Tuning a minibinder against a DUF3700 domain

The starting design is a 63-residue minibinder that sits against a DUF3700 domain-containing protein, pairing two of its strands with strands of the target.

Target sequence: MLAIFKKSVVDPPKELQSPASLQSSNRASSPQDTMNHFLASNSNNAFSIGFMDKAFLAYSKPSPSSNAQQRLFCGLNDIYCIFLGSLNNLWALNKQYGLSKGTDEAMLVSEAYRTLRDRGPFPAHEVLKGLEGSFGFVIYDQKAANVFVALGADETVKLYWGIASDVSVMISDNVDHIKASCLKSFAPFPAGCMYHSESGLKSFEHPSYKMKAMPRVDSEGAMCGAYFKVDVYSKVNSMPRVGSSANWANWGQQA

Starting binder: MWIRIVKNGYTYPIEIDGDITFIYPYEDDDGDWVIVIIFDDDDGEELVFVLSPDDTEIEIERN

Folding the sequences together gives this model.
């Protein structure tokens, strides 16, 4: 899969930017050129959907191999989702959300996102902890102009994200596509984490802690981008006293 | 809502007085795969478009 989110939709995490990529940015493929390469290399087995100058999503059909990772796409009203992996409790989750038996993982997480957006009964970290199995997904909410990304803790699904020369945020399960446009301004998306374009990167495994960026070094010893991990000291130093809050999704926001 | 379909270098703008309710890829019994797009128009009619992914780009614009 490949997703491109323009600056008007996502203010990129500054920690993704590598000084080395700024010096070499004229050698990077544009995000659109990388999208065209994605489509060309997957001929007949891929399509893209654009949202004017805001967002672009590209999906490729999974390989027919019995060991191929599941990849799903849906647009459900204004919510567009690409889902990687497989949930072991899909049946139970479909019943929980009042969805039909034929509802797939992409449709399920789209409904879960819509419920969270519309102030559902559970905080986002509890919803994501309730997903059993392997997962990674990207949602573009066209109505709210928001992006939501989540990656399961088991690391069988991998996602990468980066900043292109035009300051677009790019997300893919194929690091070579990210490197083509982002050069060294990229990171693995952290396992057990979620990202919302308005609230930033958070761990759903460790919701009381903040995330921090660590410098990443390539095989030549040069600084390149970052990787993200839970800041194990943030709860001690910066945790405000918790009041009676019914909605954890709003707790990490501005005052 | 506007949907722009680019097919073989030609652009086919489609104006829908309504909203897209569903988009999904589908593989039929013959192994051919397509993109299904479902709209509700302003009259409450369900419209279904079936597109081959070959040389097809979909652009979605909200009014």
């Amino acid at each position: 899969m490949l997703a491109i989110f323009k600056k008007s939709v996502v203010d990129p995490p500054k920690e993704l930017q590598s000084p080395a990529s700024l010096q070499s940015s004229n050698r990077a493929s544009s995000p659109q050129d990388t999208m065209n390469h994605f489509l060309a290399s997957n001929s007949n087995n891929a399509f893209s959907i654009g949202f004017m100058d805001k967002a672009f999503l590209a999906y490729s059909k999974p390989s027919p191999s019995s060991n191929a990772q599941q990849r799903l796409f849906c647009g459900l009203n204004d919510i567009y989702c690409i889902f990687l992996g497989s949930l072991n409790n899909l049946w139970a989750l479909n019943k929980q959300y009042g969805l039909s038996k034929g509802t797939d993982e992409a449709m399920l997480v789209s409904e879960a996102y819509r419920t969270l957006r519309d102030r559902g009964p559970f905080p986002a970290h509890e919803v994501l902890k309730g997903l059993e199995g392997s997962f990674g997904f990207v949602i573009y909410d066209q109505k709210a102009a928001n992006v939501f990304v989540a990656l399961g803790a088991d690391e069988t699904v991998k996602l990468y994200w980066g900043i292109a020369s035009d300051v677009s945020v790019m997300i893919s399960d194929n690091v070579d596509h990210i490197k083509a446009s982002c050069l060294k301004s990229f990171a693995p998306f952290p396992a057990g984490c979620m990202y919302h374009s308005e609230s930033g990167l958070k761990s759903f495994e460790h919701p009381s802690y903040k995330m921090k960026a660590m410098p990443r070094v390539d095989s030549e010893g040069a600084m390149c981008g970052a990787y993200f991990k839970v800041d194990v000291y943030s709860k001690v130093n910066s945790m405000p006293r918790v009041g009676s809050s019914a909605n954890w999704a709003n707790w990490g926001q501005q005052a | 809502m506007w949907i722009r379909i680019v097919k073989n270098g030609y652009t086919y703008p489609i104006e829908i007085d309504g909203d897209i309710t569903f988009i999904y890829p589908y593989e039929d019994d013959d192994g051919d795969w397509v993109i299904v797009i479902i709209f509700d128009d302003d009259d409450g009619e369900e419209l279904v478009f079936v597109l081959s992914p070959d040389d097809t780009e979909i652009e979605i614009e909200r009014n």

Binder T21 and I23 make backbone hydrogen bonds to target N77 and G75, while binder I58 and I60 do the same with target S48 and G50. Nearby, binder F22, I23, P25, W33 and I35 cover a largely hydrophobic target surface that includes F47, I49, Y59, F73, L76 and Y80.

All structures and binding changes here are computed, with nothing measured in the lab. Each round makes swaps in the baseline, the best binder so far.

Is P25V + E61L affinity-enhancing, affinity-reducing or neutral?

Result: Neutral, by prediction. V25 keeps proline's contacts with target F47 and Y59 but loses F73, and L61 only grazes target M52. Another compact hydrophobic residue seems acceptable at 25. The baseline stays.

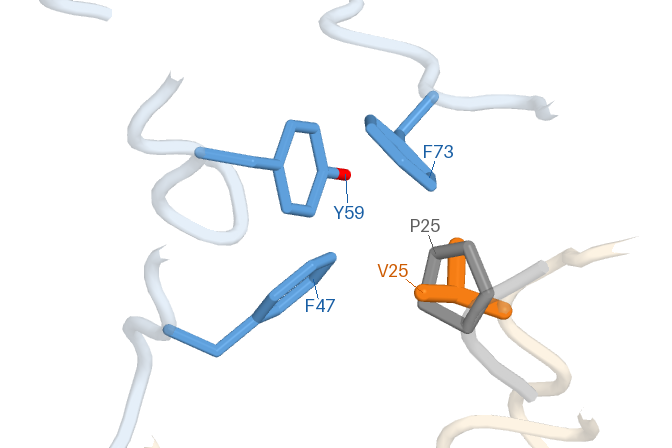
P25V beside target F47, Y59 and F73, with the old side chain gray, the new one orange and target residues blue. Dashes in these pictures mark polar contacts in a single prediction; a bond that most other predictions lack is treated as absent in the text.

Does Y24R + R62A lose affinity for the target?

Result: No, predicted affinity is preserved. R24 forms a salt bridge with target D104 and lies against M107, while A62 gives up the salt bridge to target D78. Gain and loss may cancel, though the pose also shifts. Neither swap is kept.

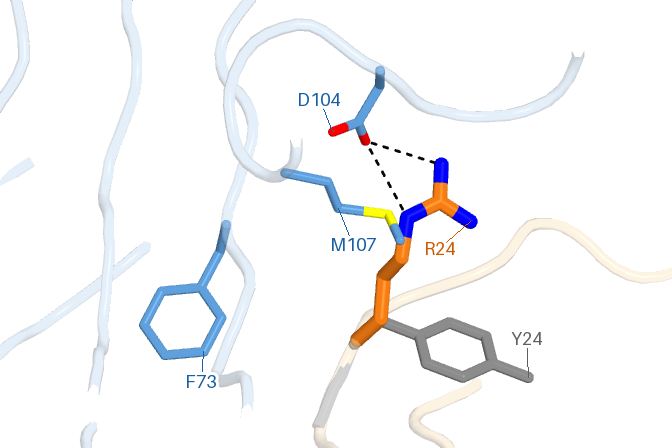
Y24R with target F73, D104 and M107.

Does I23E + E61S strengthen the binder's hold?

Result: No, predicted binding gets much weaker. The model cannot place the binder reliably. I23 nestled among target I49, F73 and Y80, so burying a charge there is the likely problem, especially as position 61 has already tolerated a change.

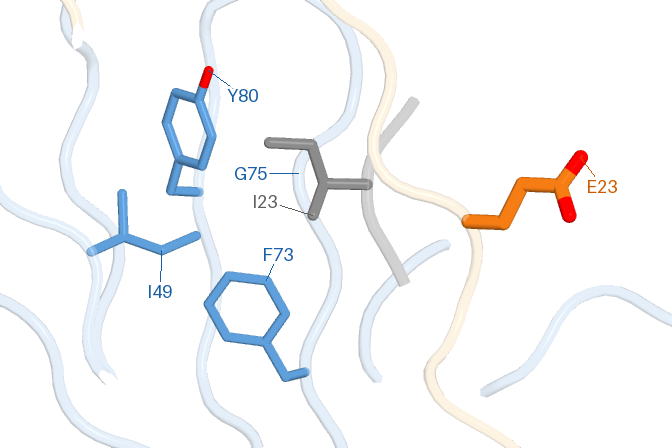
I23E laid onto the earlier pose, with target I49, F73, G75 and Y80.

Would the binder bind better or worse after D54Q + R62E?

Result: Neither, it is expected to be similar. Q54 adds a hydrogen bond to target N44. E62 loses the salt bridge to target D78 and just brushes target Q142. Even reversing this charge is tolerated, suggesting the bridge matters little. The baseline is unchanged.

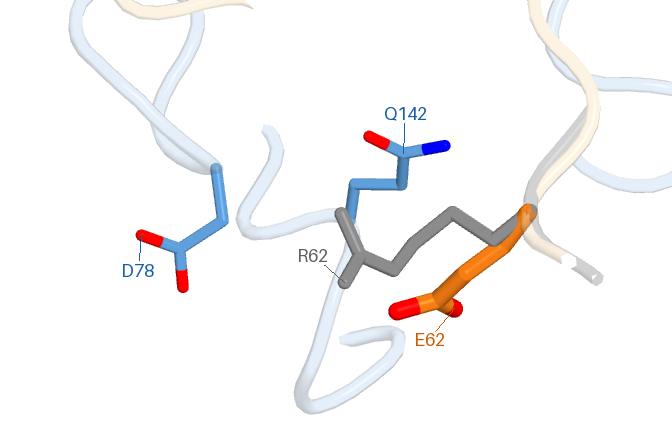
R62E with target D78 and Q142.

Does I20H + I23N enhance affinity, reduce it or leave it alone?

Result: It reduces predicted affinity. No dependable pose emerges. I20 had only skimmed target N77 and Y80, so suspicion falls mainly on N23, which brings a polar amide to a hydrophobic site.

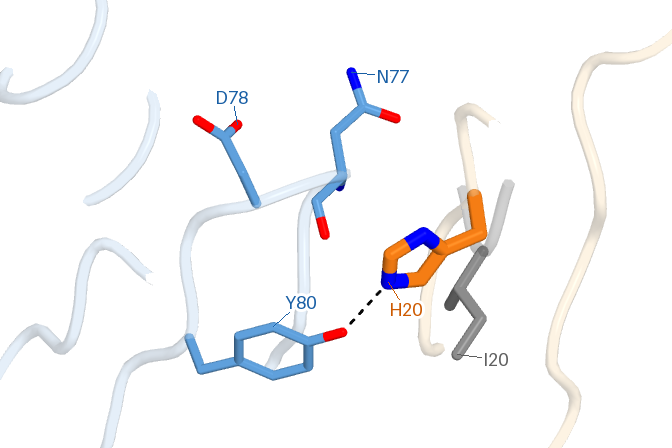
I20H near target N77, D78 and Y80.

Is affinity lost with P25G + R62N?

Result: Yes, the model predicts a loss. The binder's placement becomes uncertain. Since position 62 has accepted other residues, glycine is the likelier cause: it removes the ring that rested on target F47, Y59 and F73, and it loosens the backbone.

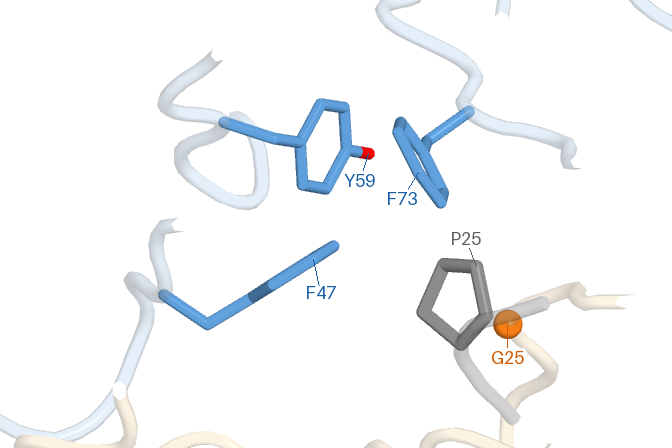
P25G with target F47, Y59 and F73.

Does F22Y + I23Y tighten the grip on the target?

Result: No, computed binding is far weaker. Again there is no trustworthy pose. Tyrosine may be too bulky for the space I23 filled, and the hydroxyl at 22 may sit poorly by target L76 and M107. Either or both could be responsible.

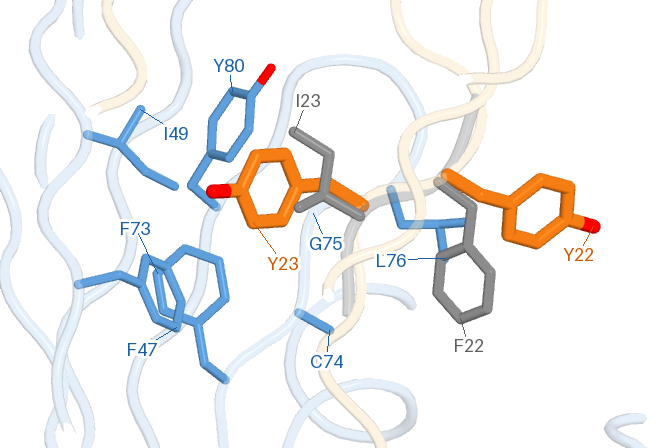
F22Y + I23Y with target F47, I49, F73, C74, G75, L76 and Y80.

Is binding better or worse with I23V + P53M?

Result: Much better, in the model. V23 lets go of target I49 but keeps F73, Y80 and the backbone bond to G75. P53 hardly reached the target, whereas M53 stretches across target N45, A46, F47 and K61, partly taking over from binder W33. A long, flexible side chain plausibly fills that patch well, though the swaps' shares cannot be separated. Both enter the baseline.

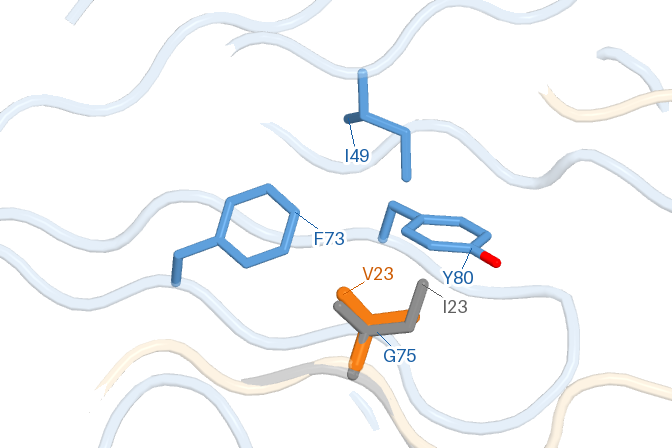
I23V with target I49, F73, G75 and Y80.

How does F22T + T56M classify: enhancing, reducing or neutral?

Result: Affinity-reducing, as modelled. Small, polar T22 gives up the aromatic ring's packing against target L76 and M107, a plausible cost. Neighbouring binder Y24 also loses contacts with target C74, D104 and M107 that it makes in the baseline. M56 keeps the backbone bond to target S48 and adds nothing.

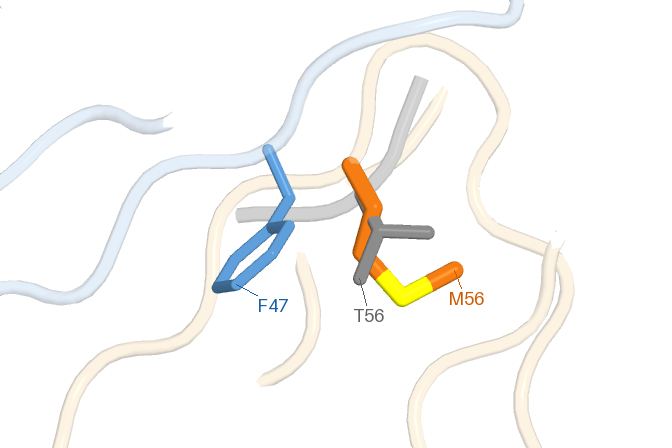
T56M near target F47.

Does the I20P + I35D variant lose affinity?

Result: Yes, the predicted loss is large. The model settles on no convincing pose. D35 puts a charge where isoleucine touched target F47, and proline at 20 may distort the strand that pairs with the target. Both are plausible culprits.

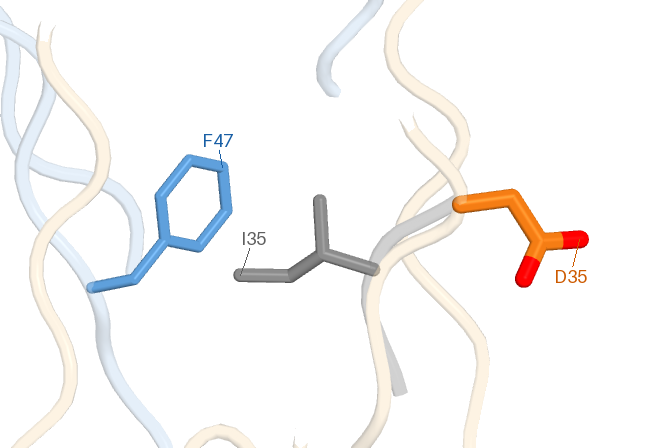
I35D laid onto the earlier pose, beside target F47.

Does T56L + E59T strengthen binding?

Result: Yes, it strengthens predicted binding. L56 retains the backbone bond to target S48 and now also presses on F47, which methionine here did not. T59 has less contact with target M52, but binder I60 gains a backbone bond to that residue, while binder R62 loses its salt bridge. Extra hydrophobic cover and longer strand pairing may both help. This becomes the baseline.

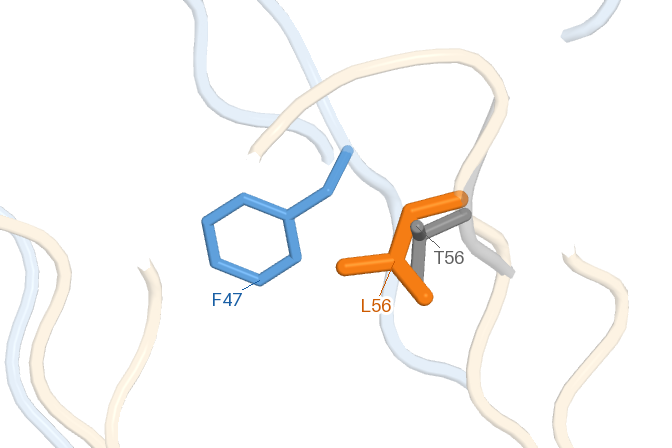
T56L beside target F47.

After W33D + D54N, would the binder bind better or worse?

Result: Neither, the prediction is about the same. W33 lay against target K61 and P62. D33 leaves P62 but forms a salt bridge with K61, as does binder E27, perhaps compensating for the missing ring. N54 still touches target N44. The swaps are not kept.

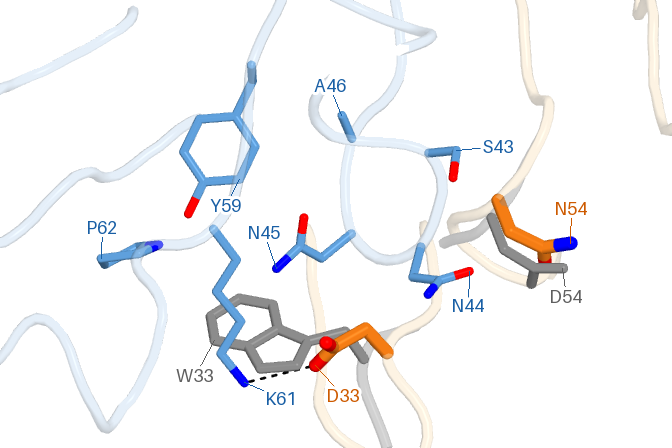
W33D + D54N with target S43, N44, N45, A46, Y59, K61 and P62.

Is T21Y + R62P enhancing, reducing or neutral for affinity?

Result: Strongly reducing, by prediction. No reliable pose is found. T21 bonded to target N77 through its backbone, and R62 was hardly in contact. Tyrosine might crowd the strand edge, or proline might distort the binder's tail, but the contacts do not settle it.

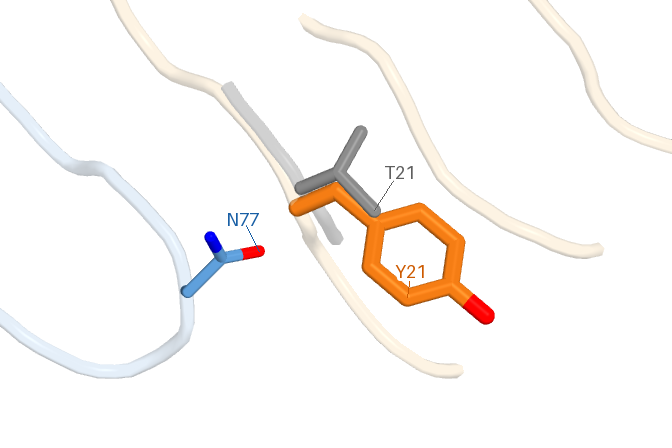
T21Y beside target N77.

Does E15D + I35L cost affinity?

Result: No, modelled affinity holds. Position 15 has no lasting target contact either way, and L35 rests on target F47 as isoleucine did. Binder Y24 loses its contacts, as it also did in the previous neutral round, so they appear dispensable. The baseline stands.

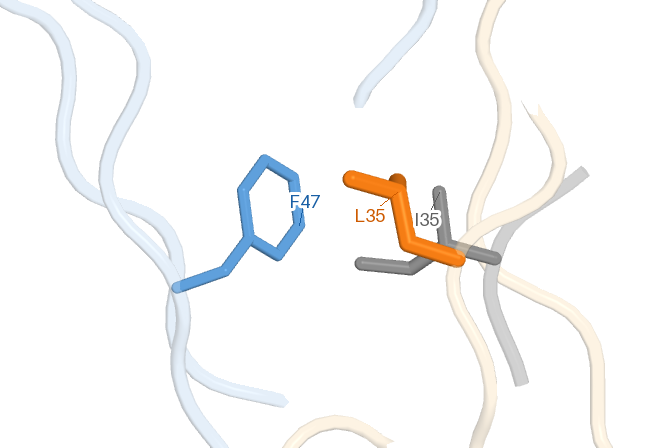
I35L beside target F47.

Does Y24P + M53L give a stronger hold?

Result: No, binding is predicted to weaken sharply. L53 keeps most of methionine's contacts, missing target K61. P24 trades target C74, D104 and M107 for F73, and the strand around it rearranges: binder T21 loses its bond to target N77, and binder F22 leaves target L76 and M107. That points to proline upsetting the strand, although leucine may contribute.

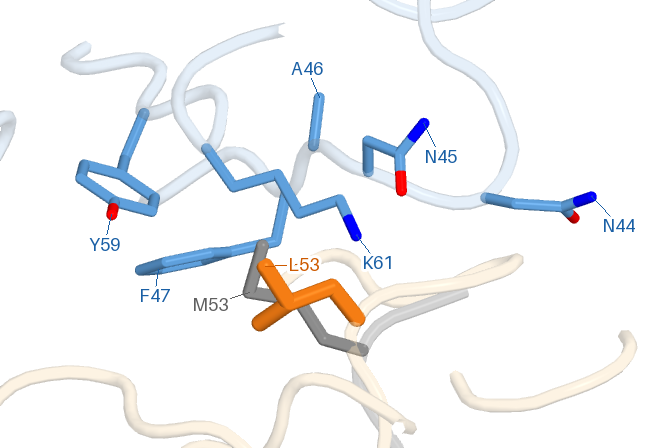
M53L with target N44, N45, A46, F47, Y59 and K61.

Would the binder do better or worse after L56Y + I60P?

Result: Far worse, the model predicts. The pose shifts and both positions come away from the target. L56 had held target F47 and S48, and I60 had held target I49, G50, F51 and M52. Proline has no backbone NH to donate, so it probably breaks the pairing, and tyrosine's bulk may add to the damage.

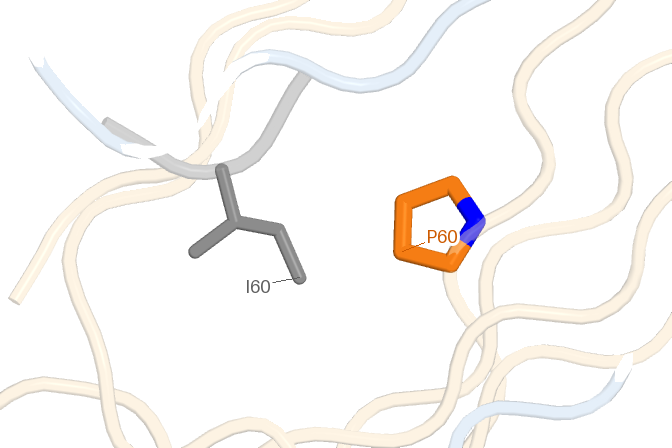
I60P, with the old binder laid onto the new pose and no target residue close enough to draw.

The best design overall carries I23V + P53M + T56L + E59T, and its predicted binding is far better than the start's.

Final binder: MWIRIVKNGYTYPIEIDGDITFVYPYEDDDGDWVIVIIFDDDDGEELVFVLSMDDLEITIERN

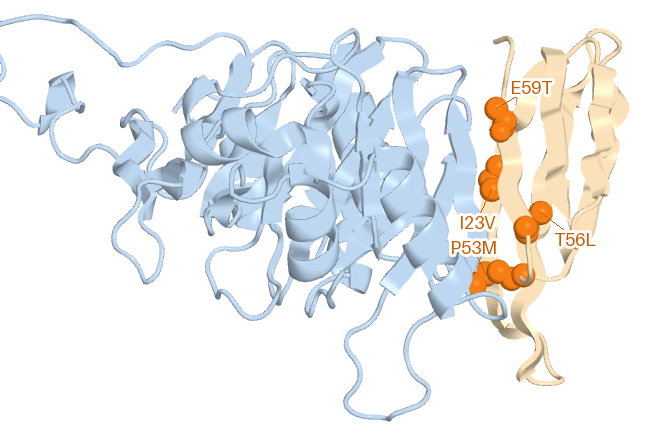
The final complex, with the target pale blue, the binder pale orange and side chains that differ from the start as orange spheres.

For this target, the predictions favor intact strand pairing: binder 21 and 23 against target N77 and G75, and binder 56, 58 and 60 along target S48, G50 and M52. Around those bonds they favor hydrophobic side chains of the appropriate size. That means phenylalanine at 22, valine or isoleucine at 23, proline or valine at 25, and isoleucine or leucine at 35. Methionine at 53 and leucine at 56, both reaching target F47, each arrived in an improving pair. Binder positions 33, 54 and 61 look more forgiving, and the salt bridge from 62 seems optional.

Since the swaps came in pairs, the cautions are inferences too. The predictions argue against polar or bulky residues at 23, a small polar one at 22, glycine at 25, a negative charge at 35, and new prolines in or beside the pairing strands.